# Antibody Fv variants against carboxymuconolactone decarboxylase

The target was carboxymuconolactone decarboxylase.

Target sequence: MPDAIEDTDELPSTAGDLAAEHPDVWEEYADLGKACSEAGPIDGEEKRLVKLALAAGSESEGAVHSHVRRALEEGVDPEALRHVALLAVPTIGFPKAMAVLTWIDDLVDAE

Starting Fv, numbered sequentially along each chain: VH: QVELVQSGAEVKKPGESLKISCKGSGYTSIFNIMGWVRQAPGKGLEWMGEIYLYFGQTEYSPSFQGQVTISADKSISTAYLQWSSLKASDTAMYYCARNGRSGLALAYWGQGTLVTVSS VL: DIALTQPASVSGSPGQSITISCTGTSSDGDLSRFVSWYQQHPGKAPKLMIYEVSKRPSGVSNRFSGSKSGNTASLTISGLQAEDEADYYCSSYDINVARGVFGGGTKLTVL

All structures and binding outcomes came from computed predictions of the interface, not from measurement.

## Light-chain F to Y at position 34

Light-chain F34, which rested against target A99 and T102, was mutated to Y. For this variant, the predicted binding affinity improved over the start, and it became the current lead. Y34 kept those contacts and added hydrogen bonds to target T102 and W103. Its hydroxyl probably explained the gain, which came even though heavy-chain R101 and S102 lost contacts with target L101, D105 and D109.

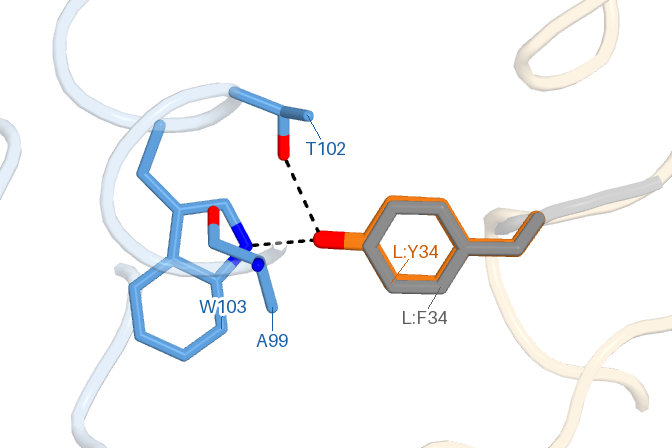
Light-chain F (gray) to Y (orange) at position 34, with target A99, T102 and W103 in blue. Here and below, any dashes link polar atoms that lie close in one sampled model; some don't hold up in repeat predictions, and the text doesn't count them.

## Light-chain Y to N at position 34

Light-chain Y34, which touched target A99 and hydrogen-bonded to T102 and W103, was replaced by N. With this mutation, the binder was predicted to grip the target far worse than the current lead. N34 made no steady contact with the target. Although it can form hydrogen bonds, N was probably too short to reach these partners, and it had no ring to cover the helix.

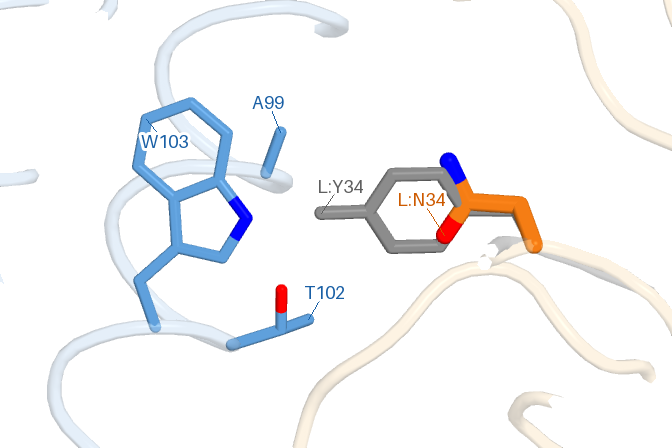
Light-chain Y to N at position 34, with target A99, T102 and W103.

## Light-chain N to E at position 96

Light-chain N96, which only grazed target E59 and K96, was changed to E. The bottom line was essentially unaffected predicted binding, and the mutation was not kept. E96 formed a salt bridge with target K96 but also sat near the negative E59, so attraction and repulsion may have cancelled.

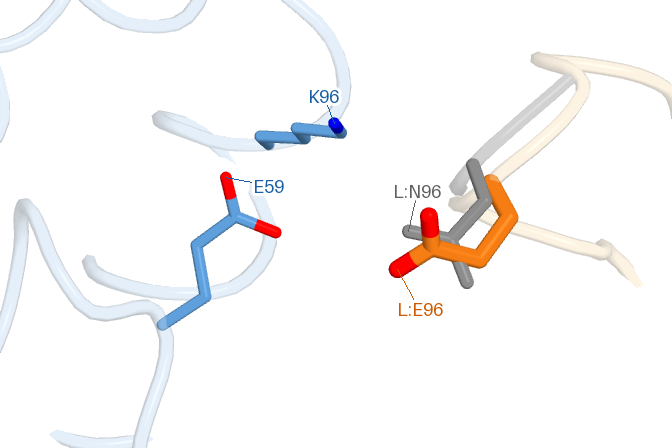
Light-chain N to E at position 96, with target E59 and K96.

## Light-chain Y to W at position 34

This design put W in place of light-chain Y34, the partner of target A99, T102 and W103. For the W variant, the computed affinity declined relative to the current lead. W34 touched the same residues without the hydrogen bonds, and light-chain E52 and I95 lost contact with target T102 and A99, respectively. The site appeared to prefer a ring with a well-placed hydroxyl over extra aromatic bulk.

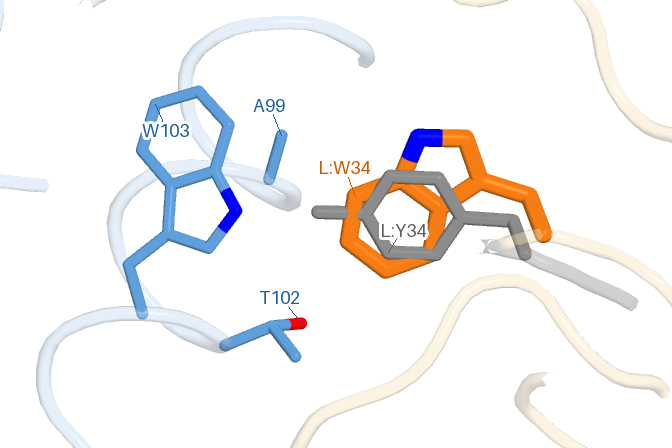
Light-chain Y to W at position 34, with target A99, T102 and W103.

## Heavy-chain G to S at position 103

Heavy-chain G103 in CDR-H3, in faint contact with target M98, was mutated to S. With S, the modelled grip on the target was about the same, and the current lead was retained. S103 only brushed target M98 and T102, suggesting that a small side chain fitted here but added little.

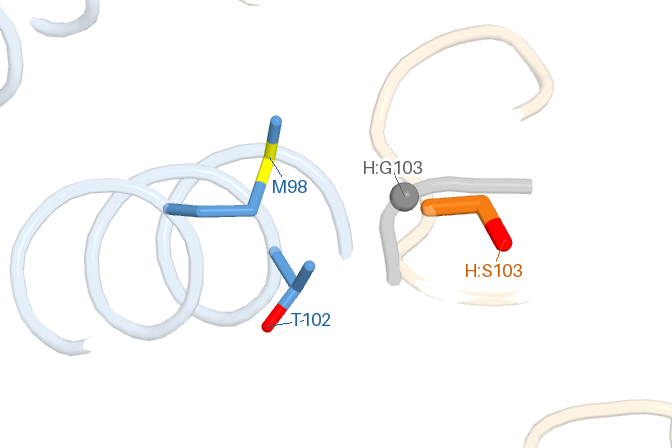
Heavy-chain G to S at position 103, with target M98 and T102.

## Light-chain I to L at position 95

Light-chain I95, which lay against target A99 in the current lead, was exchanged for L. On balance, predicted binding was unaffected, so I95 stayed. L95 contacted target P95 and K96 as well as A99. The two hydrophobic isomers probably covered this patch about equally well despite their different branching.

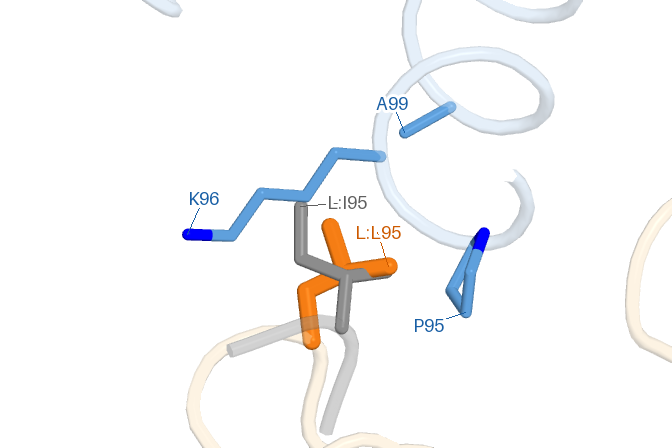
Light-chain I to L at position 95, with target P95, K96 and A99.

## Light-chain A to K at position 98

Light-chain A98, which touched target P95, was mutated to K. For this variant, the predicted affinity held steady, and the mutation was not carried forward. K98 still met target P95 but formed no salt bridge, so its added length and charge apparently went unused.

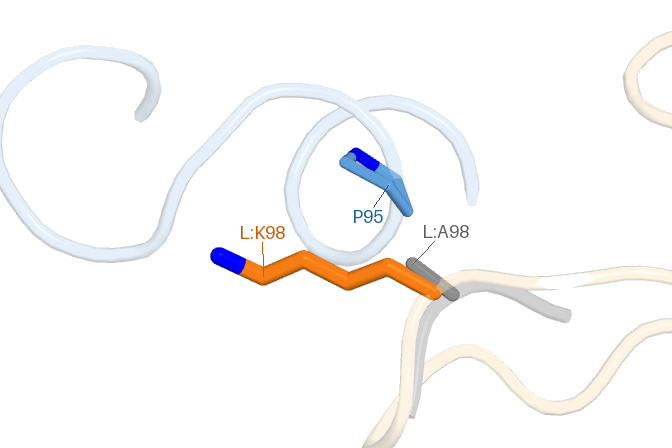
Light-chain A to K at position 98, with target P95.

## Heavy-chain F to V at position 55

Heavy-chain F55 in CDR-H2, which leaned against target F94, was replaced by V. With V, the binder was expected to hold the target about as well as the current lead, which remained in place. V55 preserved the contact with target F94, suggesting that a smaller hydrophobic group could stand in for the ring.

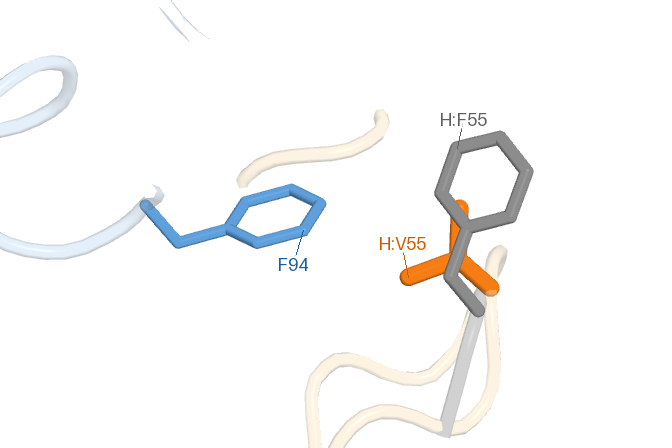
Heavy-chain F to V at position 55, with target F94.

## Light-chain R to H at position 33

Light-chain R33, which formed salt bridges with target E61 and D106 and lay against W103, was changed to H. The net result was poorer predicted binding than the current lead. H33 retained only a marginal contact with target E61. Being shorter and mostly uncharged at neutral pH, it probably could not link the acidic residues as R did.

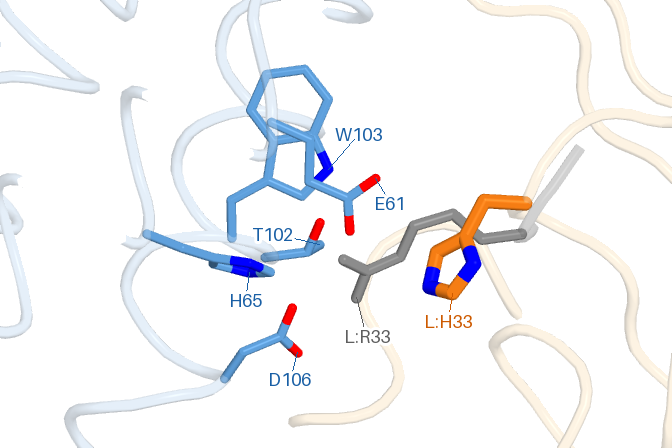
Light-chain R to H at position 33, with target residues including E61, W103 and D106.

## Heavy-chain G to K at position 103

Heavy-chain G103, which scarcely reached target M98, was mutated to K. For the K variant, the predicted affinity fell far below that of the current lead. K103 formed salt bridges with target D105 and D109, but the binder shifted, and heavy-chain F31 lost contact with target L86, V89 and A97. Accommodating the long side chain probably cost more in hydrophobic packing than the charge pairs returned.

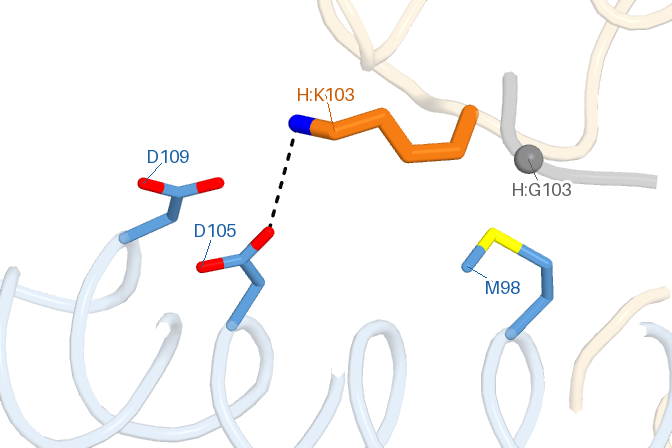
Heavy-chain G to K at position 103, with target M98, D105 and D109.

## Heavy-chain F to I at position 31

Heavy-chain F31 in CDR-H1, nestled among target A85, L86, V89, F94, A97, M98 and L101, was replaced by I. With I, the binder was predicted to grip the target worse than the current lead. I31 reached only target L86, F94 and M98. The smaller, branched side chain likely left part of this hydrophobic pocket unfilled.

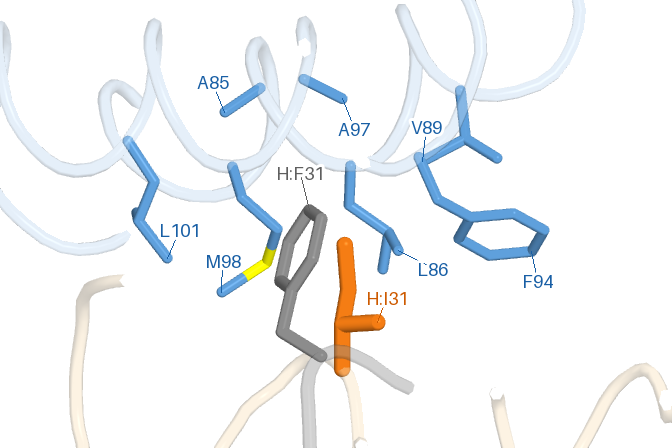
Heavy-chain F to I at position 31, with target A85, L86, V89, F94, A97, M98 and L101.

## Light-chain Y to A at position 93

Light-chain Y93, which made only glancing contact with target P95, was changed to A. The bottom line was poorer computed binding, and Y93 was retained. A93 had no steady target contact, and light-chain E52 lost its contact with target T102. Direct contacts did not readily explain the decline; the ring may have supported the neighboring binder loops.

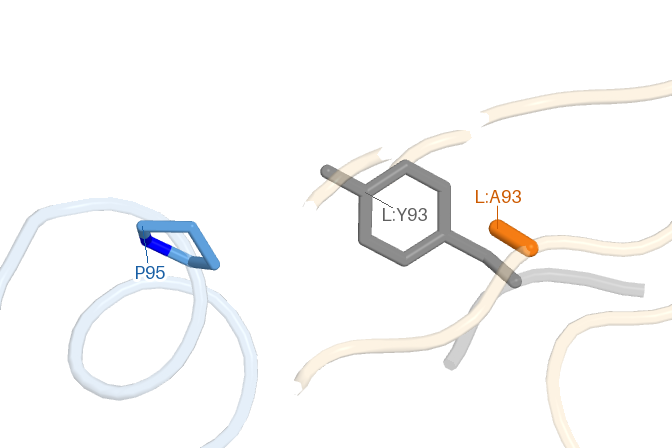
Light-chain Y to A at position 93, with target P95.

## Light-chain S to D at position 32

Light-chain S32, which had no stable contact with the target, was mutated to D. For this variant, the modelled affinity held steady, leaving the current lead unchanged. D32 found no partner on the target either, so its charge probably lay too far away to matter.

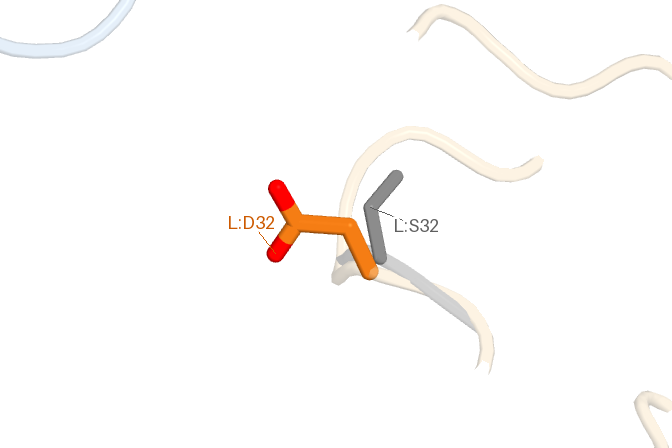
Light-chain S to D at position 32, with no target residue near enough to show.

## Heavy-chain L to F at position 104

Heavy-chain L104 in CDR-H3, which sat against target M98, was exchanged for F. With F, the binder was predicted to grip the target better, and this design became the current lead. F104 touched both target P95 and M98, so the broader ring plausibly covered more nonpolar surface. Nearby, heavy-chain R101 regained its salt bridge with target D109, and heavy-chain S102 its contacts with target L101 and D105, although these had also returned in designs that did not improve.

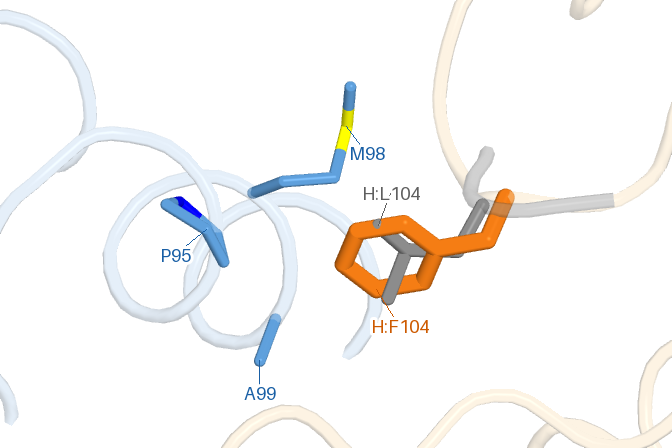
Heavy-chain L to F at position 104, with target P95, M98 and A99.

## Heavy-chain G to L at position 103

Heavy-chain G103, which now skimmed target M98 and T102, was mutated to L. The outcome was far poorer predicted binding than the current lead. L103 contacted target M98 and L101, while heavy-chain F31 lost contact with target A85, V89 and A97. As with K, and unlike the small S, a bulky residue here seemed to dislodge that ring from its pocket.

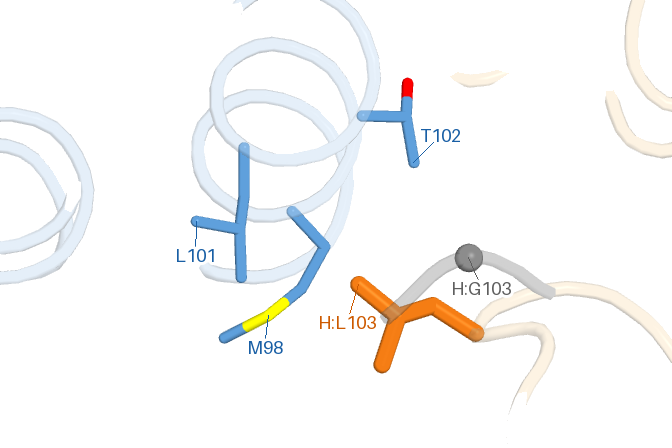
Heavy-chain G to L at position 103, with target M98, L101 and T102.

## Light-chain I to V at position 95

Light-chain I95, still in contact with target A99, was changed to V. For the V variant, the expected affinity stayed about level with the current lead, and I95 was kept. V95 touched target P95, K96 and A99, as L had. The position appeared tolerant of modest changes in aliphatic size and shape.

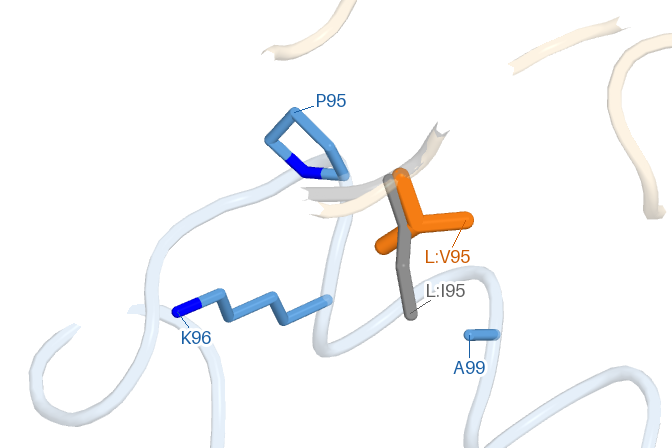
Light-chain I to V at position 95, with target P95, K96 and A99.

## Heavy-chain F to W at position 31

Heavy-chain F31, which contacted target A85, L86, V89, A97, M98 and L101 in the current lead, was replaced by W. With W, the predicted grip on the target improved, and the mutation was carried forward. W31 met the same residues, while heavy-chain F55 gained contact with target L86 and light-chain I95 with target P95. The larger ring probably filled the pocket more completely, consistent with the decline for the smaller I.

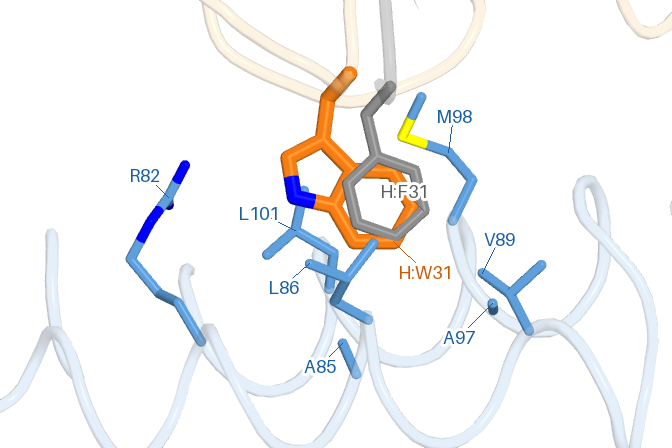
Heavy-chain F to W at position 31, with target R82, A85, L86, V89, A97, M98 and L101.

## Final design and interface preferences

The best design combined light-chain F to Y at position 34, heavy-chain L to F at position 104 and heavy-chain F to W at position 31. Its predicted binding was far better than that of the start, and its interface was modelled with confidence.

Final sequence: VH: QVELVQSGAEVKKPGESLKISCKGSGYTSIWNIMGWVRQAPGKGLEWMGEIYLYFGQTEYSPSFQGQVTISADKSISTAYLQWSSLKASDTAMYYCARNGRSGFALAYWGQGTLVTVSS VL: DIALTQPASVSGSPGQSITISCTGTSSDGDLSRYVSWYQQHPGKAPKLMIYEVSKRPSGVSNRFSGSKSGNTASLTISGLQAEDEADYYCSSYDINVARGVFGGGTKLTVL

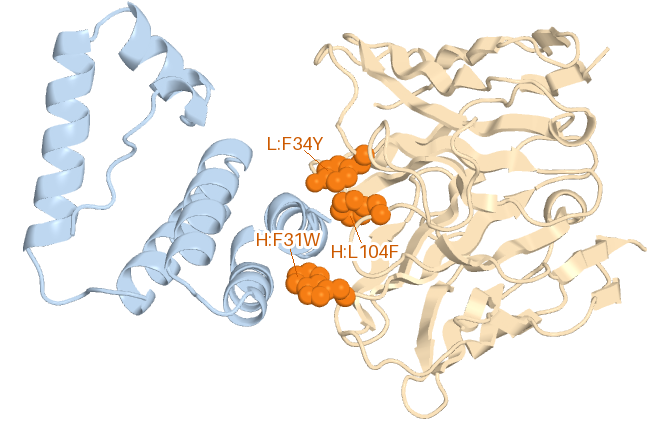
The final complex, with the target in pale blue, the binder in pale orange and the mutated side chains as orange spheres.

On this helical site, the predictions favored large aromatic side chains against the hydrophobic surface: heavy-chain W31 in the pocket around target L86, V89 and A97, and heavy-chain F104 over target P95 and M98. On the polar side, they favored light-chain Y34, hydrogen-bonded to target T102 and W103, and the long, positive light-chain R33 between target E61 and D106. Light-chain Y93 was preferred to A despite little direct contact.

Heavy-chain position 55 and light-chain positions 32, 95, 96 and 98 accepted the tested mutations without clear benefit. The predictions disfavored shrinking heavy-chain residue 31, replacing light-chain Y34 or losing the salt bridges of light-chain R33. They also strongly favored keeping heavy-chain position 103 small, as G or S: both K and L made new contacts there, but with a loss of packing at heavy-chain position 31.